# A nanobody against nucleoid-associated protein EG19_04065

The target is the nucleoid-associated protein EG19_04065 from Thermoanaerobaculum, or possibly one domain of it. Its site combines a glycine-rich loop with a helical surface bearing both glutamates and hydrophobic side chains.

Target sequence: MKIQELLRQAQKAQESLQQQLSQLEVEGRAGGGLVVVRLNGLKELKGVSFEPSALTEADAELLAEMVKVAWEEAAREADAKAKGLLASMGLPGGLF

Starting nanobody: EVQLVESGGGLVQAGGSLRLSCVASGIIIEKRTMAWYRQPPGNERDWVATILKTKPFYADSVKGRFTVSRDNAKNTLYLQMNSLEPEDTATYYCWDLKLRIWGQGTLVTVSS

Predicted structure:
Amino acid sequence: MKIQELLRQAQKAQESLQQQLSQLEVEGRAGGGLVVVRLNGLKELKGVSFEPSALTEADAELLAEMVKVAWEEAAREADAKAKGLLASMGLPGGLF
Amino acid sequence: EVQLVESGGGLVQAGGSLRLSCVASGIIIEKRTMAWYRQPPGNERDWVATILKTKPFYADSVKGRFTVSRDNAKNTLYLQMNSLEPEDTATYYCWDLKLRIWGQGTLVTVSS
Repeated sequence: MKIQELLRQAQKAQESLQQQLSQLEVEGRAGGGLVVVRLNGLKELKGVSFEPSALTEADAELLAEMVKVAWEEAAREADAKAKGLLASMGLPGGLF
Repeated sequence: EVQLVESGGGLVQAGGSLRLSCVASGIIIEKRTMAWYRQPPGNERDWVATILKTKPFYADSVKGRFTVSRDNAKNTLYLQMNSLEPEDTATYYCWDLKLRIWGQGTLVTVSS
């Protein structure tokens, strides 16, 4: 196998991986769903949702803490899905 | 050191009631966001109820049967469980949102 063809195959695999990760969606939750954070597989923020009743009861500091907790859970789920996707493509899971 | 210690679990017949306690030390629980979770045998941990200051929130499966409350003088979170069903059998855990700490758990067994 020529070195140029190996590099082309690697570039195609990386482009396909990034496209597929961008299409994966994950969620993280705080307080059983009082705050929900959605990321894609690249950990890009897709949205934040609040339970309406929590908005009337929580102050801004608590809401911010709940967003951080939910984001961290979503990020762990994104990492798990990325690892699974790499394995399904025959790629080493540690490349990310 | 902050600790959450659950107690009050035990064996109860279906239709019965039980009150769980979660005693906190090292923090003052007043106005904190705290929750109850449960882990049925052989299953993942499920959310049961959350108390946000004084406002409670419940999973659909326990609405109307369970009540979460807090006694600030005793620094204790409670879960009153009524009309218990065999499906409520689980180890119940107390959880604090900000510190992300769990208690040791208390086992509830509901027999038919």

Numbering runs sequentially along each chain and follows no antibody scheme. All structures and binding effects here are computed, and only experiments could confirm them.

At the start, the binder's W47 and T50 meet the target's loop at G32 and G31. CDR2 lies against target L34 and the stretch from S53 to L62, while CDR3 reaches the helix carrying E65, M66, V69 and E72. Each variant is built on the current lead and compared with it.

## The helical face and its flanks

T33S+L97F changes binder T33 in CDR1, which grazes target L62, and L97 in CDR3, which rests on target E65 and M66. The modelled interface holds level, so the starting design stays. S33 meets target L62, and F97 lies against G31, L62 and M66, apparently trading one set of contacts for another.

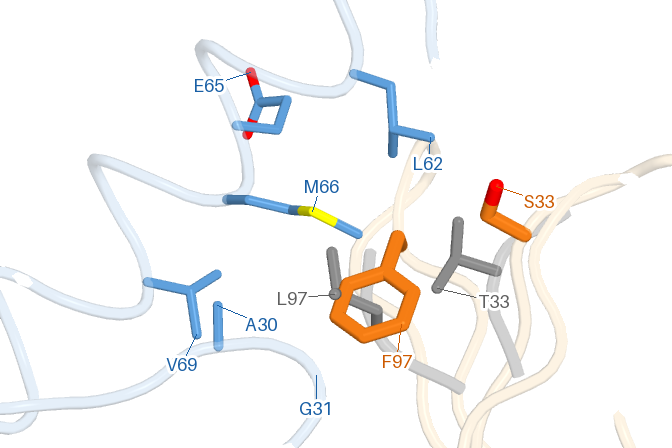
T33S+L97F near target G31, L62, E65 and M66, with old side chains in gray, new ones in orange and target residues in blue. In every panel, a dashed line is a polar contact in that particular model; only those that persist from model to model count as bonds in the text.

K53D reverses the charge of a CDR2 lysine that only brushes target E57. The modelled interface deteriorates, and no reliable binding pose emerges. An aspartate probably repels the nearby glutamate.

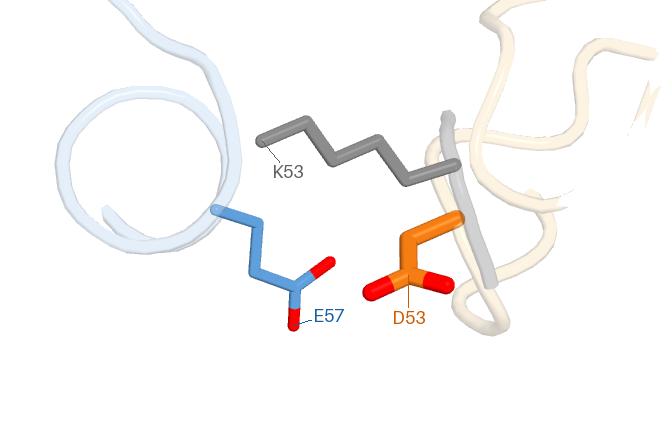
K53D beside target E57.

F57V+R100H replaces binder F57, which contacts target L34 and S53, and R100, which forms salt bridges with target E65 and E72 and touches V69. Here the modelled interface deteriorates, leaving the pose uncertain. Histidine is shorter than arginine and mostly uncharged, so lost salt bridges are plausible, although the smaller valine may also contribute.

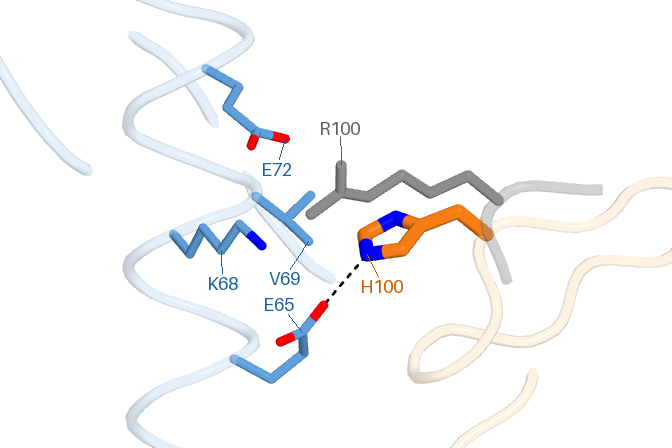
R100H with target E65, K68, V69 and E72.

T33L alone alters the threonine at the edge of target L62. The modelled interface improves, and this variant becomes the current lead. Binder L33 reaches target M66, suggesting that a longer, nonpolar side chain covers hydrophobic surface that threonine leaves open.

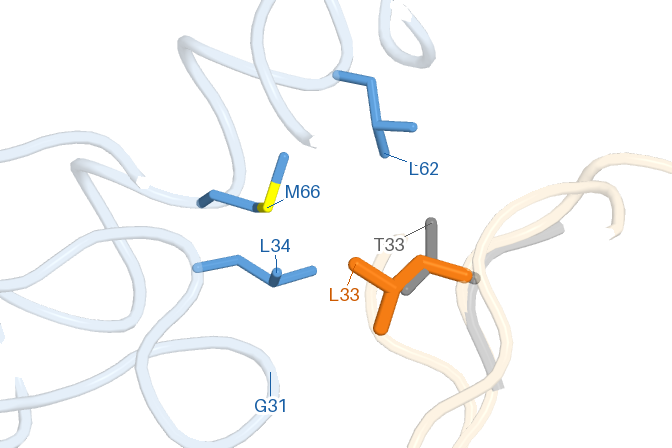
T33L among target G31, L34, L62 and M66.

## CDR2 and the surface around target E57

In K53F+K55P, both binder lysines lie against target E57, and K53 now also hydrogen-bonds to its backbone. The modelled interface deteriorates sharply, with no dependable pose. Removing positive charge beside a glutamate could be responsible, as could proline's restriction of the loop backbone.

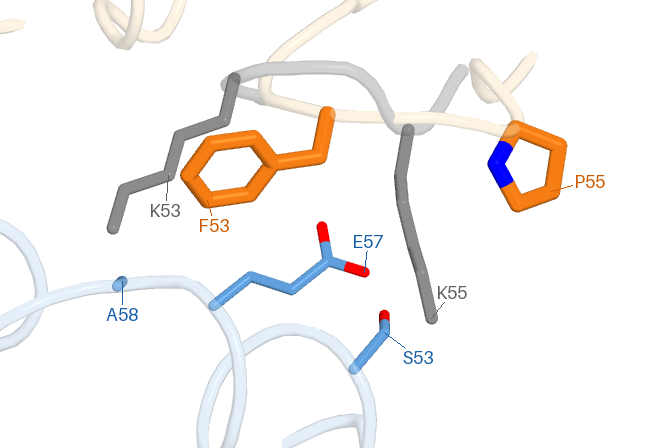
K53F+K55P near target S53, E57 and A58.

L52Q puts an amide in place of the binder leucine nestled against target L34, E57 and L62. A large deterioration of the modelled interface follows, and the binder cannot be placed with confidence. This largely nonpolar pocket probably offers little to repay glutamine for shedding its water.

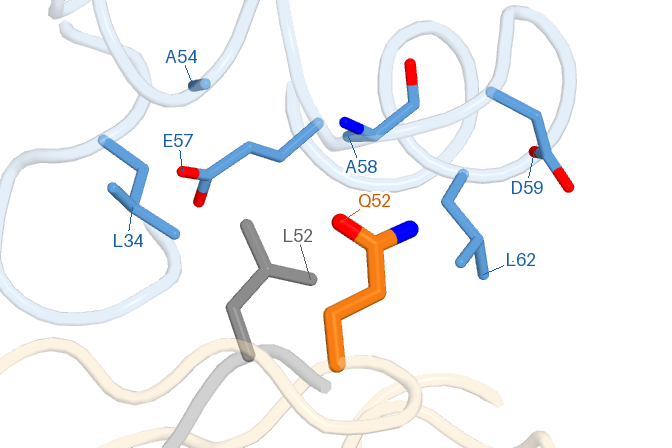
L52Q with target L34, E57, A58 and L62.

P56L+F57K changes binder P56, which has no lasting target contact, and F57, which sits on target L34 and S53. The modelled interface improves, and both substitutions enter the current lead. L56 makes no steady contact either, but K57 runs along target G32, G33 and L34 and forms a salt bridge with E51. Lysine seems suited to crossing the loop to reach that charge, though removing proline may also help.

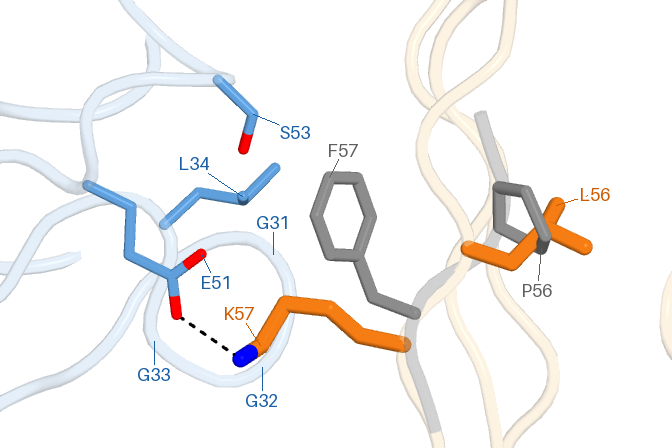
P56L+F57K near target G32, G33, L34, E51 and S53.

L52F+L97V enlarges binder L52, now against target L34 and E57, and shortens L97, which spans target E65, M66 and V69. The modelled interface deteriorates greatly and yields no trustworthy pose. Valine may fall short of the helix, but this pair alone cannot separate the two effects.

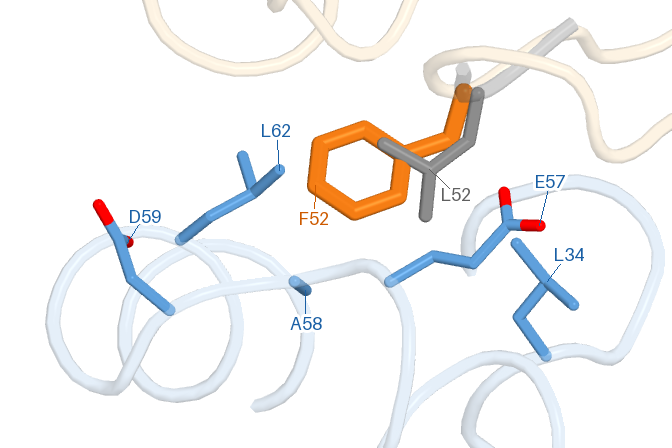
L52F near target L34, E57 and L62, with the variant superimposed on the earlier design's pose.

L52F+K55I combines the same change at binder L52 with replacement of K55, which in the current lead touches target L34 and S53, pairs with E51 and makes a backbone hydrogen bond to E57. This time the modelled interface improves, and both substitutions are kept. F52 lies on target E57, A58 and L62, I55 covers S53 and E57, and binder K53 gains a salt bridge to E57. Added nonpolar packing may outweigh the hydrogen bonds lost here and at binder T50 and T54. Since phenylalanine can evidently fit, L97V becomes the likelier cause of the previous result.

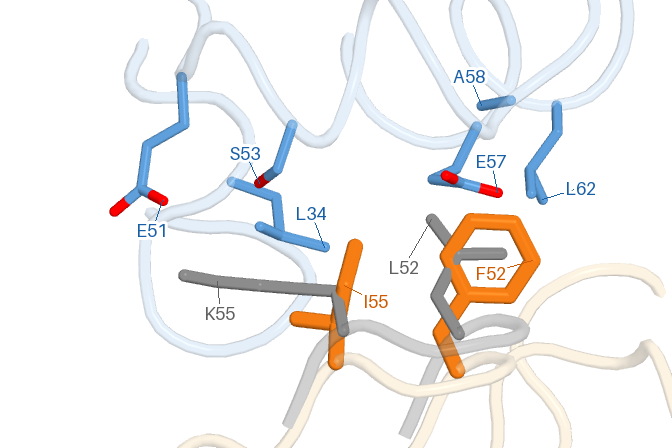
L52F+K55I with target S53, E57, A58 and L62.

## CDR1 and the contacts from glycine loop to helix

L33Q+K57R alters binder L33, which touches target G31 and M66, and K57, the partner of target E51. The modelled interface deteriorates markedly. Q33 hydrogen-bonds to the backbone of target G31 but leaves M66, while R57 keeps the salt bridge, touches L34 and bonds to the backbone of G32. New hydrogen bonds thus guarantee no gain. Placing an amide by the hydrophobic patch may be the cost, though neither substitution is tested alone.

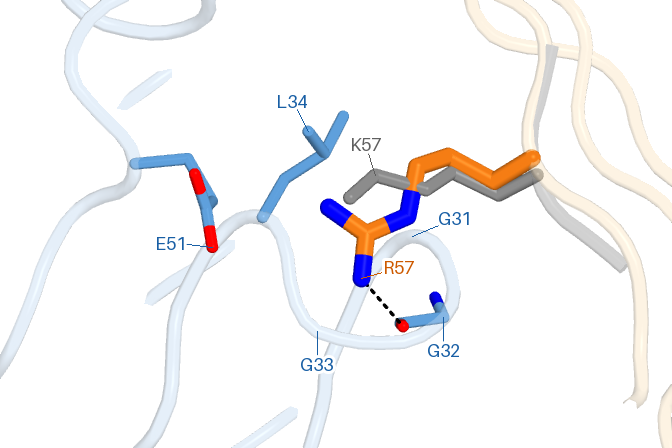
K57R beside target G32, L34 and E51.

K98R exchanges a CDR3 lysine that forms a salt bridge with target E61. The modelled interface is essentially unchanged, and the current lead stands. R98 pairs with target D59 as well as E61 and touches L62, but extra charge pairing here seems worth little, perhaps because water competes for it.

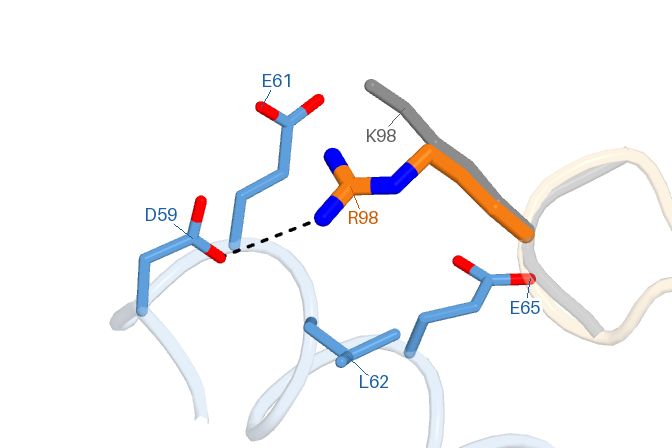
K98R with target D59, E61 and L62.

L33I+K53N changes the binder leucine on target G31 and M66, together with the lysine that holds target E57 through packing, a salt bridge and a hydrogen bond to its backbone. The pair makes the modelled interface deteriorate. I33 contacts target L62 and M66, while N53 has only a hydrogen bond to E57. Lost charge pairing would fit the other substitutions at position 53, but isoleucine's different shape may matter too.

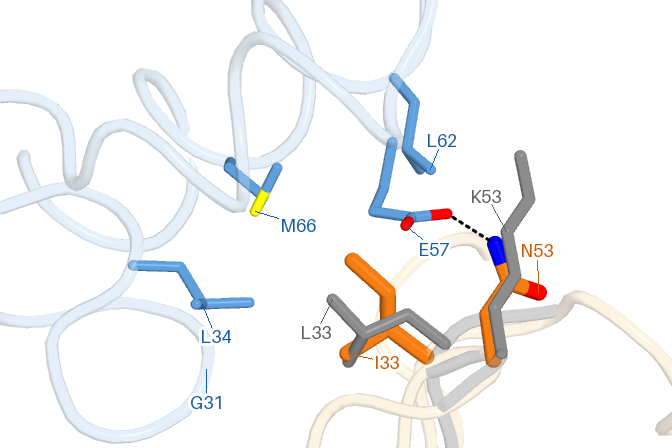
L33I+K53N near target G31, E57, L62 and M66.

R32N+L33V replaces binder R32, which has no stable contact, and again L33 on target G31 and M66. Little changes in the modelled interface, and neither substitution is kept. N32 also stays clear of the target, while V33 meets target L34 and L62 and binder T50 regains its hydrogen bond to the G31 backbone. A smaller hydrophobic residue can apparently find alternative packing.

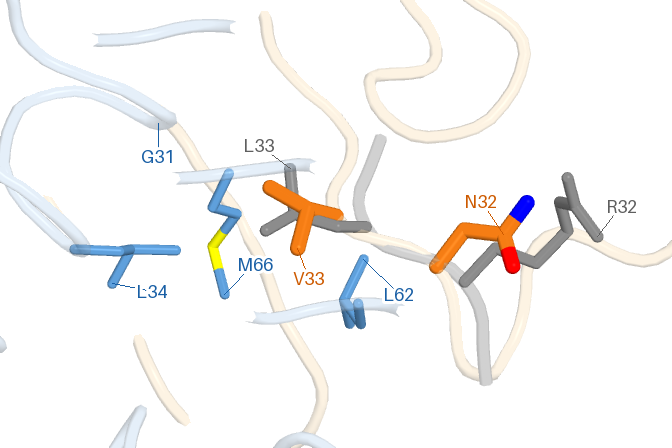
R32N+L33V near target G31, L34, L62 and M66.

I28T alters a CDR1 residue with no persistent target contact. The modelled interface stays about the same, as does the current lead. T28 likewise makes no steady contact, which probably explains the indifference.

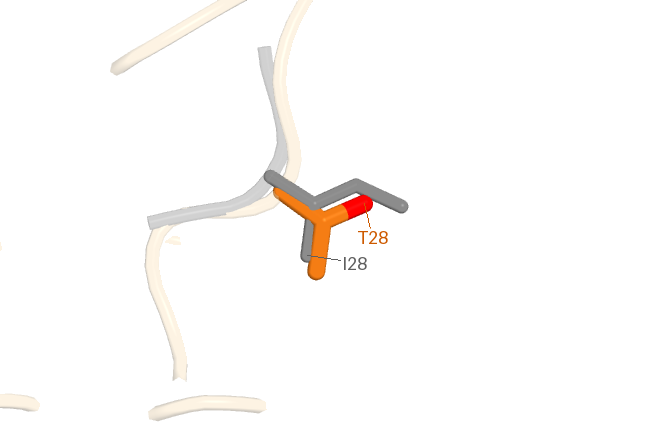
I28T, with no target residue close enough to be drawn.

## CDR3, CDR2 and the surface around target L62

M34L+K98L changes binder M34, which has no regular target contact, and K98, paired with target E61. The modelled interface improves, making this variant the current lead. Binder L34 remains out of steady contact, L98 lies across target E61, L62 and E65, and binder L33 picks up L62. The gain could come from this packing or from an indirect effect of M34L on the nanobody's shape.

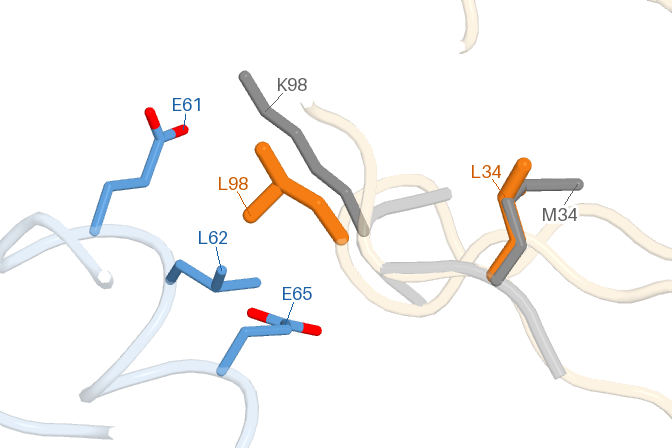
M34L+K98L near target E61, L62 and E65.

L97F+R100Y replaces binder L97, on target E65, M66 and V69, and R100, which bridges target E65 and E72 and touches V69 despite the nearby positive K68. The modelled interface deteriorates severely, and no convincing pose is found. L97F was tolerated earlier alongside T33S, so suspicion falls on the lost arginine, though the ring could also crowd the now larger binder residue 33.

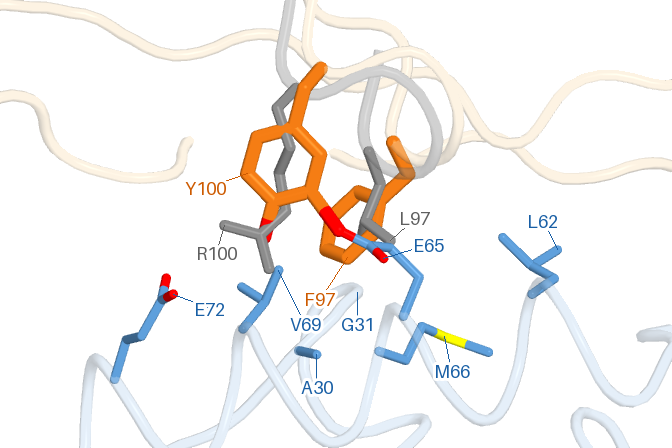
L97F+R100Y with target L62, E65, M66, V69 and E72.

L98G removes the binder side chain covering target E61, L62 and E65. The modelled interface comes out much as before, and the current lead keeps its leucine. G98 barely reaches target L62 and E65, and binder L33 loses G31. The contacts do not explain this tolerance, which cautions against crediting the earlier gain to L98's packing.

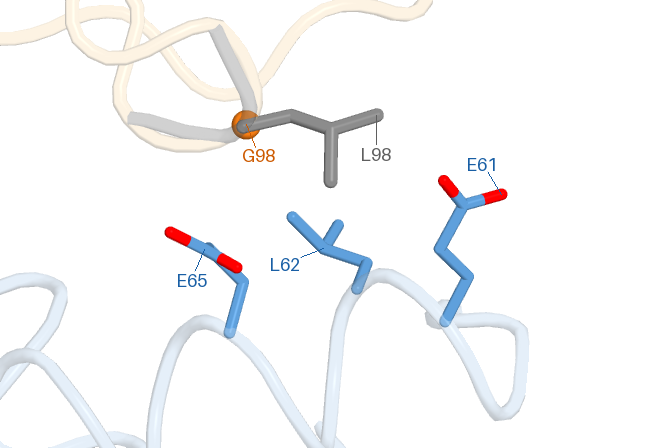
L98G beside target E61, L62 and E65.

F52N swaps the binder ring resting on target E57, A58 and L62 for a small amide. The modelled interface deteriorates steeply, with no credible pose. As with glutamine, a polar group seems a poor match for this pocket.

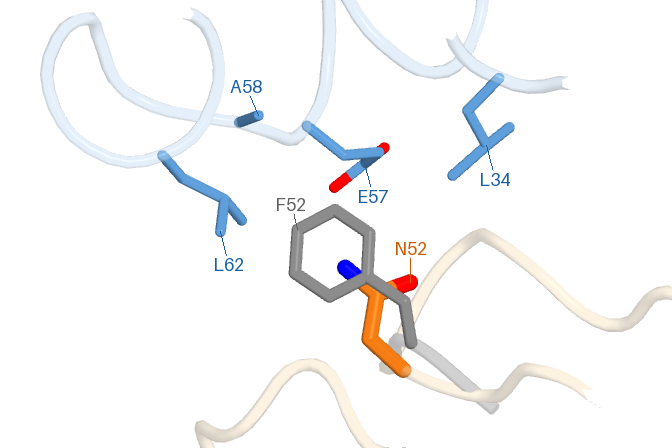
F52N near target L34, E57, A58 and L62, with the variant superimposed on the earlier design's pose.

## The interface as a whole

The best design carries T33L+M34L+L52F+K55I+P56L+F57K+K98L. Its modelled interface is confidently placed and greatly improved over the start.

Final nanobody: EVQLVESGGGLVQAGGSLRLSCVASGIIIEKRLLAWYRQPPGNERDWVATIFKTILKYADSVKGRFTVSRDNAKNTLYLQMNSLEPEDTATYYCWDLLLRIWGQGTLVTVSS

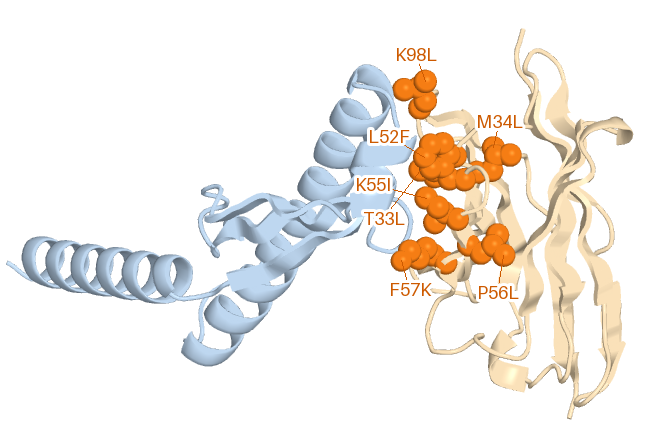
The final complex, with the target in pale blue, the binder in pale orange and side chains that differ from the start as orange spheres.

The predictions favor a hydrophobic center flanked by positive charges. At binder position 52, they favor leucine or phenylalanine beside target L62. Position 33 suits leucine against target G31, L62 and M66, with valine tolerated in one pairing. L97 covers target E65, M66 and V69, and I55 adds packing near S53 and E57. Binder W47 and T50 on the glycine loop and W95 on target V69 also make contact but are untested.

Around this center, the predictions favor binder K53 for target E57, K57 for E51, and R100 for E65 and E72, although the evidence for the last two comes from paired substitutions. Binder positions 28 and 98 appear permissive. The clearest things to avoid are amides at binder position 52 and negative charge at 53. Glutamine at 33, valine at 97 and loss of the arginine at 100 are also suspect, each seen only alongside another substitution.